Q: The target's only tryptophan sits in a loop, right after a helical arginine, and a nanobody lies against both. What would improve the fit?

The target is a BTB domain-containing protein from Ictaluridae: MNYYSYSSQLCDVIIEVEGTHFHAHRSVLCELSPYFRALFVRWNSPGQFIYTIPGVAQKIMKSIIQYGYSQRIRITRKNVQALLEAADYLLVEDIVHLCGQFLEK

The starting nanobody is: QVQLQESGGGLVQPGGSLRLSCAASGLIGSYYFMSWYRQAPGKERELVATTYSGTSSTQYADSVKGRFTISRDNAKNTVSLQMNSLKPEDTAVYYCNLAPLLRRSVSNYWGQGTQVTVSS

In silico complex, binder last:
Amino acid sequence: MNYYSYSSQLCDVIIEVEGTHFHAHRSVLCELSPYFRALFVRWNSPGQFIYTIPGVAQKIMKSIIQYGYSQRIRITRKNVQALLEAADYLLVEDIVHLCGQFLEK
Amino acid sequence: QVQLQESGGGLVQPGGSLRLSCAASGLIGSYYFMSWYRQAPGKERELVATTYSGTSSTQYADSVKGRFTISRDNAKNTVSLQMNSLKPEDTAVYYCNLAPLLRRSVSNYWGQGTQVTVSS
């Protein structure tokens, strides 16, 4: 998935995790996660385009953001715990549910 | 119902320090933003500092960076604002704000405010 190709819209926000920048669309992140919606509403200063999110590994955030675009996510025994933790605090219910199903098998 | 109680305001000389506290009671949930806002007479209320329960991340207005520190005590559902190197322009009513993250909505709760006055 190419972040720049969503609905032919240019990216309008940067999510920074562990020094890595993820260029994304506010509309996609708001649909993905109530955390992002609340974050953008509360910290909506002019010129605010970069939001730093601590406590999430960059590979995990990449997977979560990509899920917002593609509705697909790879869950493995190696990543499931970190993914579940991040999805839980970001309130990405779909991923929490998918991780739960993975762990029950 | 969520209730917020601020404390710690007062009168202080320029260069001094104050520590504000905000205690939250009621059903809050696991994930929320707690923030300090301030409003000086004749001005709009502005966001000063915010923290998120999930990551303990913090953000500050440019005008207070390096002087103010927001911190959270999970055990008591209390957020504090340590204000150092206070200036007359920091004079305002300071408000605690709690925003629990509910699945499809964002609620806002406000304290009554505590006055901070910085004058020589």
């Amino acid at each position: 998935m190419n972040y720049y190709s969503y609905s032919s819209q240019l990216c309008d926000v940067i999510i920074e995790v562990e020094g890595t920048h993820f260029h994304a669309h506010r509309s996609v992140l708001c649909e993905l996660s109530p955390y992002f919606r609340a974050l953008f509403v509360r910290w909506n200063s002019p010129g605010q385009f970069i939001y730093t999110i601590p406590g999430v590994a960059q590979k995990i955030m990449k997977s979560i953001i990509q899920y917002g675009y593609s509705q697909r996510i790879r869950i493995t025994r190696k990543n499931v715990q970190a993914l579940l933790e991040a999805a839980d605090y970001l309130l990405v219910e779909d991923i929490v549910h998918l991780c739960g199903q993975f762990l029950e098998k | 119902q969520v209730q917020l109680q601020e404390s710690g305001g007062g009168l202080v000389q320029p260069g001094g320090s104050l520590r504000l506290s905000c205690a939250a009671s009621g059903l809050i949930g696991s994930y929320y933003f707690m923030s300090w806002y301030r409003q000086a007479p004749g001005k709009e209320r502005e966001l000063v500092a915010t923290t998120y329960s999930g990551t303990s991340s913090t953000q500050y207005a440019d005008s207070v960076k390096g002087r103010f520190t927001i911190s959270r005590d999970n055990a008591k559902n209390t957020v504090s604002l340590q204000m150092n190197s206070l200036k007359p322009e920091d004079t305002a009513v300071y408000y605690c704000n709690l925003a629990p993250l509910l699945r499809r909505s964002v609620s806002n709760y406000w304290g009554q405010g505590t006055q901070v006055t910085v004058s020589s």

A: Every structure and outcome here is computed, with no measured affinity behind it. Numbering runs sequentially along each chain, not by an antibody scheme. Initially, binder F33 and L101 rest on the target helix carrying Y35 and A38, while binder L47, T50 and Q59 meet the tryptophan, W43.

Q: What comes of Y31→T with N108→Y? In CDR1, Y31 hydrogen-bonds to target D88 and touches Y89 and L91. In CDR3, N108 hydrogen-bonds to target R42.

A: The pair ranks worse than the start, which remains the working design. No reliable binding geometry emerges, and neither swap can be blamed separately.

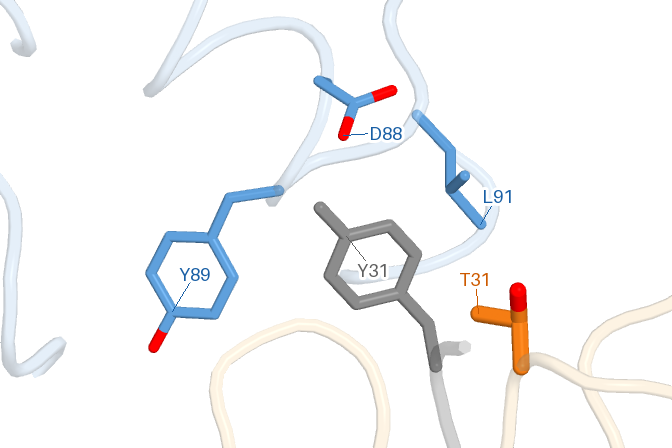
Y31→T beside target D88, Y89 and L91, with the old side chain gray, the new one orange and target residues blue. Only one of the repeated predictions is pictured each time, with dashes for its possible hydrogen bonds; some don't hold up in repeat predictions, and the text doesn't count them.

Q: And Y52→L in CDR2? This tyrosine lies against target Y35 and hydrogen-bonds to the backbone of Y89.

A: Predicted affinity decreases, and the nanobody's placement becomes uncertain. Leucine has neither the aromatic ring nor the hydroxyl, and this spot probably uses one or both.

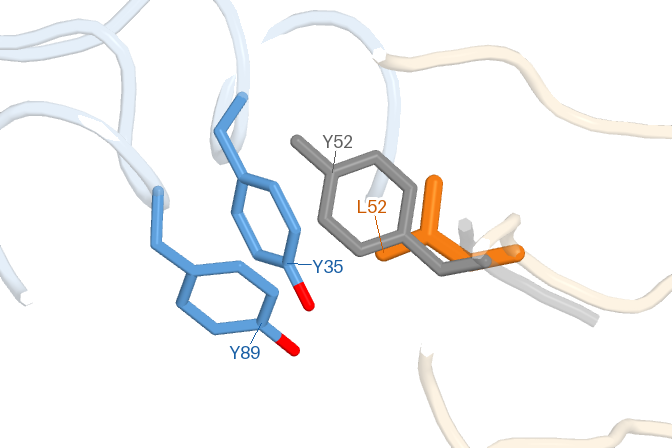
Y52→L beside target Y35 and Y89.

Q: What about Y31→H with G54→R? Y31 touches target D88, Y89 and L91, while G54 in CDR2 only grazes Y89.

A: This ranks better and becomes the working design. H31 touches target D88 and L91 and hydrogen-bonds to the D88 backbone, while R54 forms a salt bridge with D88. Binder L101 gains target P34, though V106 loses target A38 and N108 its bond to target R42. The charge pair plausibly helps, but this step cannot separate the swaps.

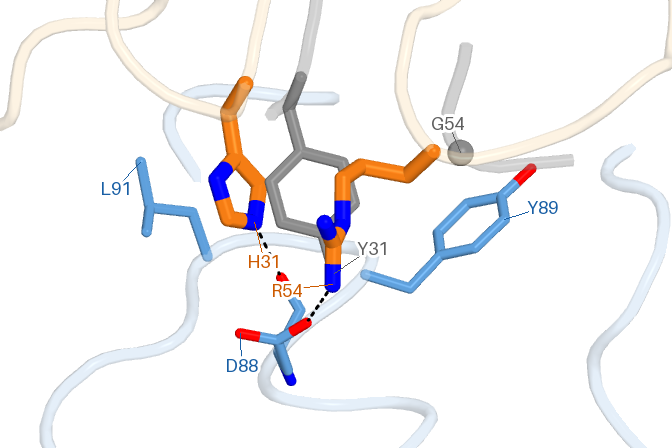
Y31→H and G54→R beside target D88, Y89 and L91.

Q: A99 in CDR3 hardly reaches target R42. What does A99→I do?

A: Predicted affinity increases, so the swap is kept. Isoleucine fits against target A38, V41 and R42, probably filling space that alanine leaves empty. Binder Y37 and T50 also gain hydrogen bonds to R42, while binder S35 loses one and T50 and Q59 give up contacts with target W43.

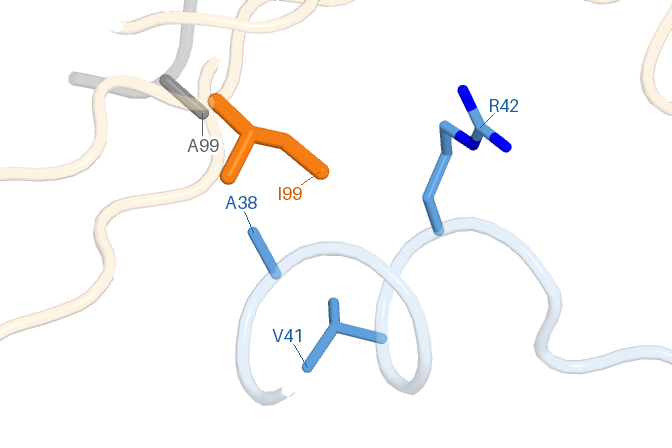
A99→I beside target A38, V41 and R42.

Q: Binder R54 now pairs with target D88 and leans on Y89. How does R54→A fare?

A: By the model, it is less likely to bind. Alanine makes no lasting contact, and binder R103 loses target E93. This suggests that the arginine's charge, reach or both contribute, and R54 stays.

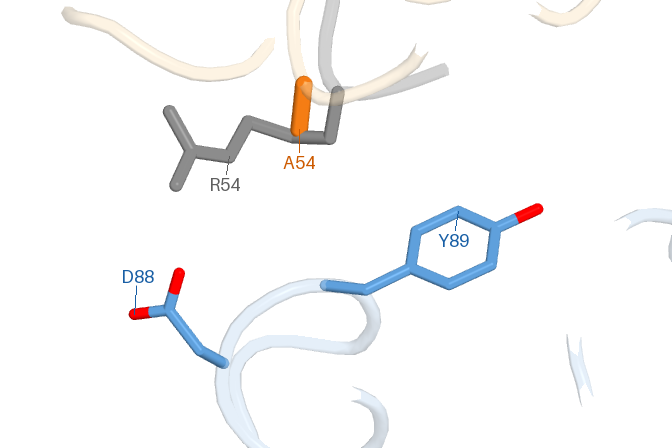
R54→A beside target D88 and Y89.

Q: And I99→E, where isoleucine meets target A38, V41 and R42?

A: It ranks worse. Glutamate forms a salt bridge with R42 but gives up A38 and V41, and binder Y37 and T50 lose their bonds to R42. Covering the nonpolar helix surface seems worth more here than pairing charges.

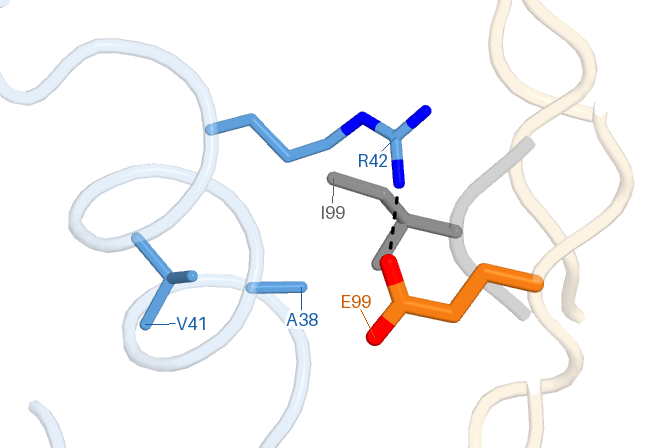
I99→E beside target A38, V41 and R42.

Q: Binder H31 bonds to the backbone of target D88 and touches L91. What happens with H31→N?

A: The ranking is essentially unchanged, so H31 remains. Asparagine keeps the L91 contact, and binder R54 takes over the D88 backbone bond, which may offset this and other lost contacts.

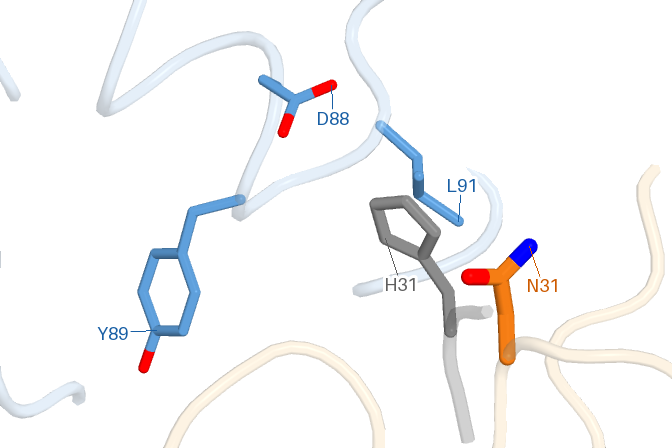
H31→N beside target D88, Y89 and L91.

Q: What about T50→V with Q59→M in CDR2? Both old residues hydrogen-bond to target R42, and Q59 also bonds to the backbone of target T52.

A: Predicted affinity decreases sharply. Valine touches target W43, methionine finds no stable partner, and binder R103 loses its backbone bond to target R37. Neither new side chain offers R42 an oxygen to bond with, a likely cost, though each swap's share is unknown.

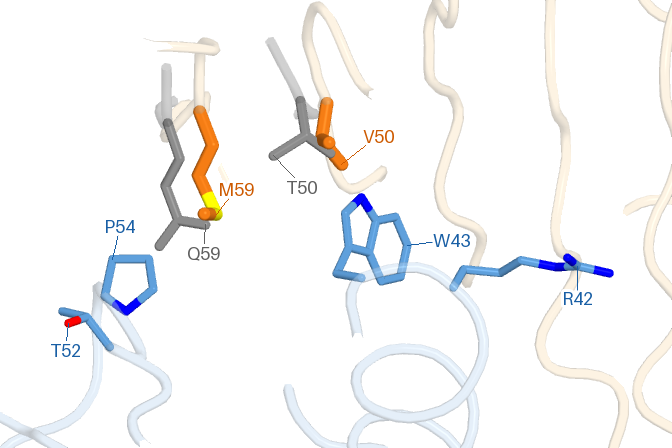
T50→V and Q59→M beside target R42, W43, T52 and P54.

Q: Take F33→L with S35→K in CDR1. F33 nestles among target Y35, A38, L39 and R42, while S35 only brushes R42.

A: That design ranks far worse and has no dependable placement. Leucine may fill the ring's space poorly, lysine may repel target R42, or both.

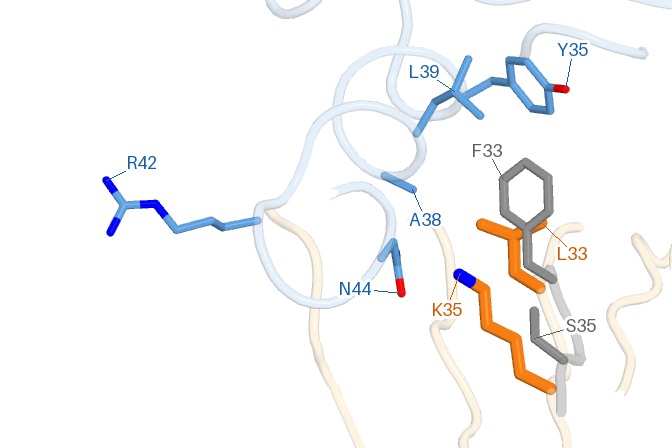
F33→L and S35→K beside target Y35, A38, L39, R42 and N44.

Q: And T55→G with N108→Q? T55 in CDR2 rests on target Y89, and N108 now just skims target V41.

A: The model finds this more likely to bind, and both swaps enter the working design. Glycine has no regular contact, but Q108 settles against V41. Binder V106 shifts from target A38 to V41, and the backbone of binder L102 bonds to target R37. Glutamine's extra length may help, as may glycine's flexibility.

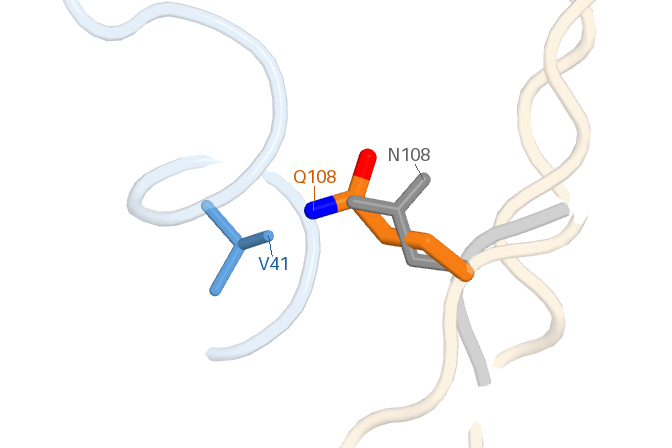
N108→Q beside target V41.

Q: What of R54→A with L102→F? R54 holds target D88 and Y89, and L102 in CDR3 has that backbone bond to target R37.

A: Predicted affinity decreases. A54 touches Y89 without a salt bridge, F102 only grazes target P34 and R37, and Q108 loses target V41. Given the earlier R54→A step, losing arginine could be explanation enough.

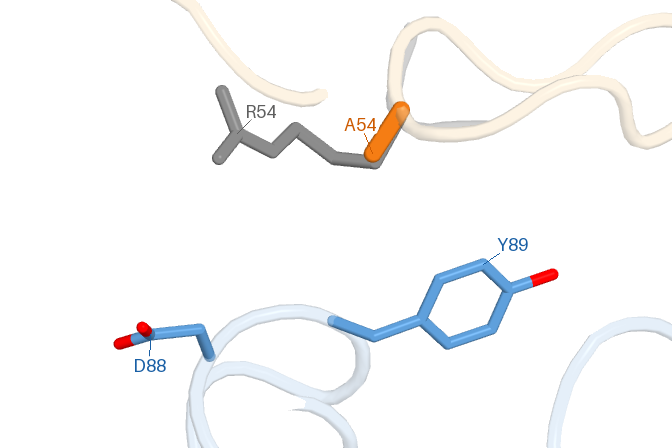
R54→A beside target D88 and Y89.

Q: T58 in CDR2 has no persistent target contact. Does T58→P matter?

A: The ranking holds about level, and the swap is not kept. Proline also stays clear of the target, so its rigidity appears to be tolerated.

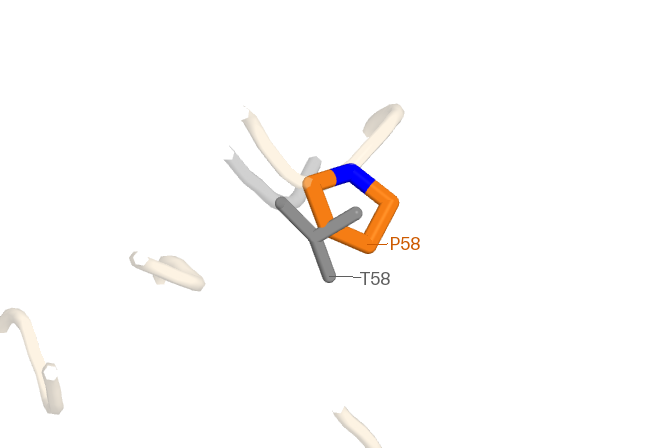
T58→P, with no target residue near enough to draw.

Q: How about Y52→V with R104→I? Y52 touches target Y35 and Y89 and bonds to the Y89 backbone, while R104 in CDR3 scarcely meets target R37.

A: It is far less likely to bind, by the model. Valine retains only the packing on Y89, and isoleucine remains marginal. Binder H31 and Q59 lose hydrogen bonds too. Together with Y52→L, this points to the missing tyrosine, although R104→I may contribute.

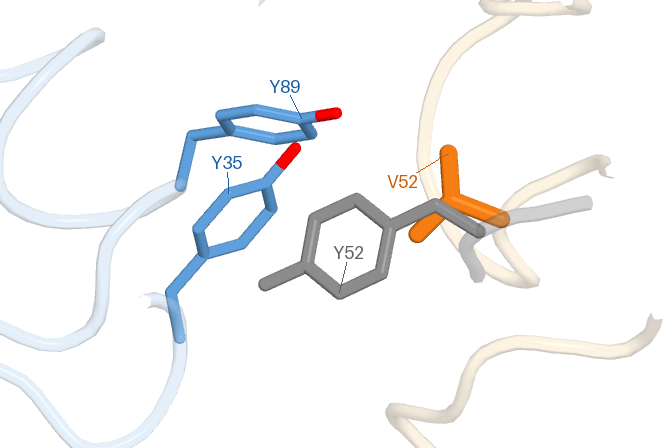
Y52→V beside target Y35 and Y89.

Q: And L102→Y with S107→E in CDR3? The L102 backbone bonds to target R37, while S107 has no settled partner.

A: Predicted affinity hardly moves, so neither is adopted. Tyrosine loses the bond and merely brushes target P34 and R37, and glutamate engages nothing consistently.

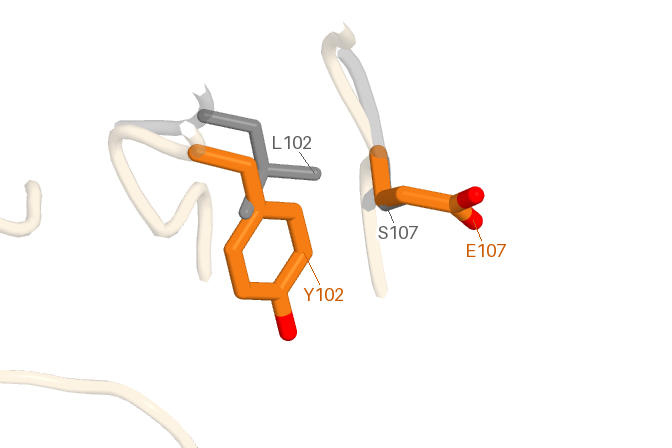
L102→Y and S107→E, with no target residue near enough to draw.

Q: What does L102→Y do alone, starting from that same bond to target R37?

A: It ranks about the same, and leucine stays. Tyrosine again only skims target P34 and R37, suggesting that neither the backbone bond nor S107→E counts for much.

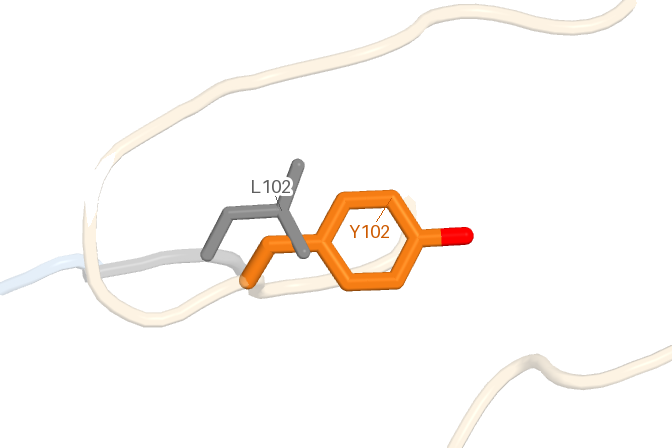
L102→Y, with no target residue near enough to draw.

Q: And F33→H with R54→S? Binder F33 sits among target Y35, A38, L39 and R42, while binder R54 pairs with target D88 and leans on Y89.

A: Predicted affinity decreases steeply, and the working design stands. The nanobody has no reliable placement, so no new contacts can be described. A more polar ring may suit the helix surface poorly, and serine cannot form a salt bridge, but the two effects cannot be told apart here.

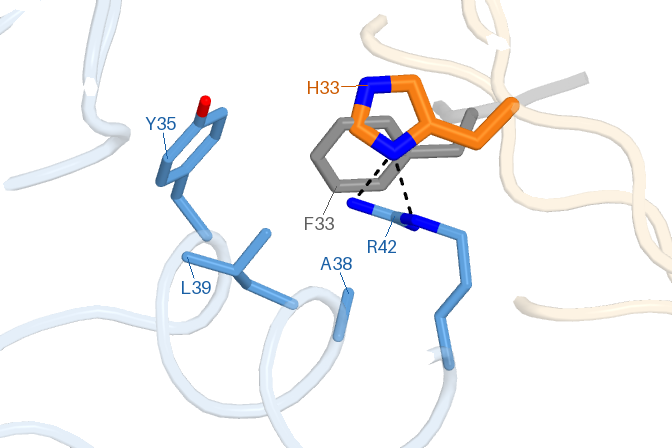
F33→H beside target Y35, A38, L39 and R42.

Q: Which design comes out best overall?

A: The working design carrying Y31→H, G54→R, T55→G, A99→I and N108→Q. It ranks far better than the start, and its interface is predicted with confidence.

Its sequence is: QVQLQESGGGLVQPGGSLRLSCAASGLIGSHYFMSWYRQAPGKERELVATTYSRGSSTQYADSVKGRFTISRDNAKNTVSLQMNSLKPEDTAVYYCNLIPLLRRSVSQYWGQGTQVTVSS

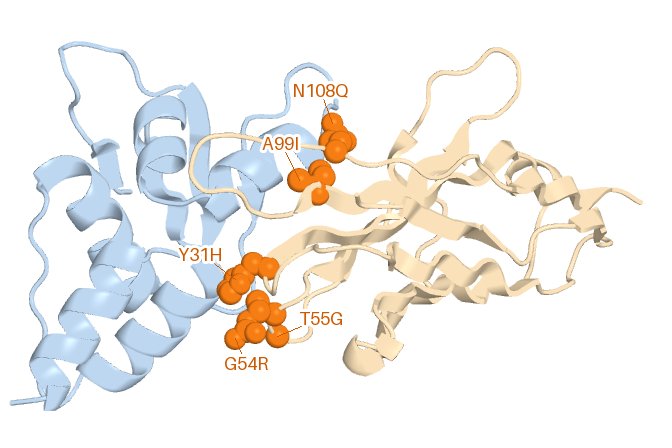
The final complex, with the target pale blue, the binder pale orange and side chains that differ from the start as orange spheres.

Q: So what does this target want from a binder?

A: The predictions favor nonpolar cover for the target helix from P34 to R42, supplied by binder F33, I99 and L101, with V106 and Q108 beside target V41. They favor tyrosine at binder position 52, spanning target Y35 and Y89, and arginine at 54, paired with target D88. Around target R42, they appear to prefer polar side chains at binder positions 50 and 59. Binder position 31 accepts histidine or asparagine, and 58, 102 and 107 tolerate the proline, tyrosine and glutamate tried there, respectively.

They argue against aliphatic replacements for Y52, shortening R54, and putting alanine or glutamate at 99, even though glutamate makes a salt bridge. Replacing F33 also looks risky, though it is only ever changed alongside another residue.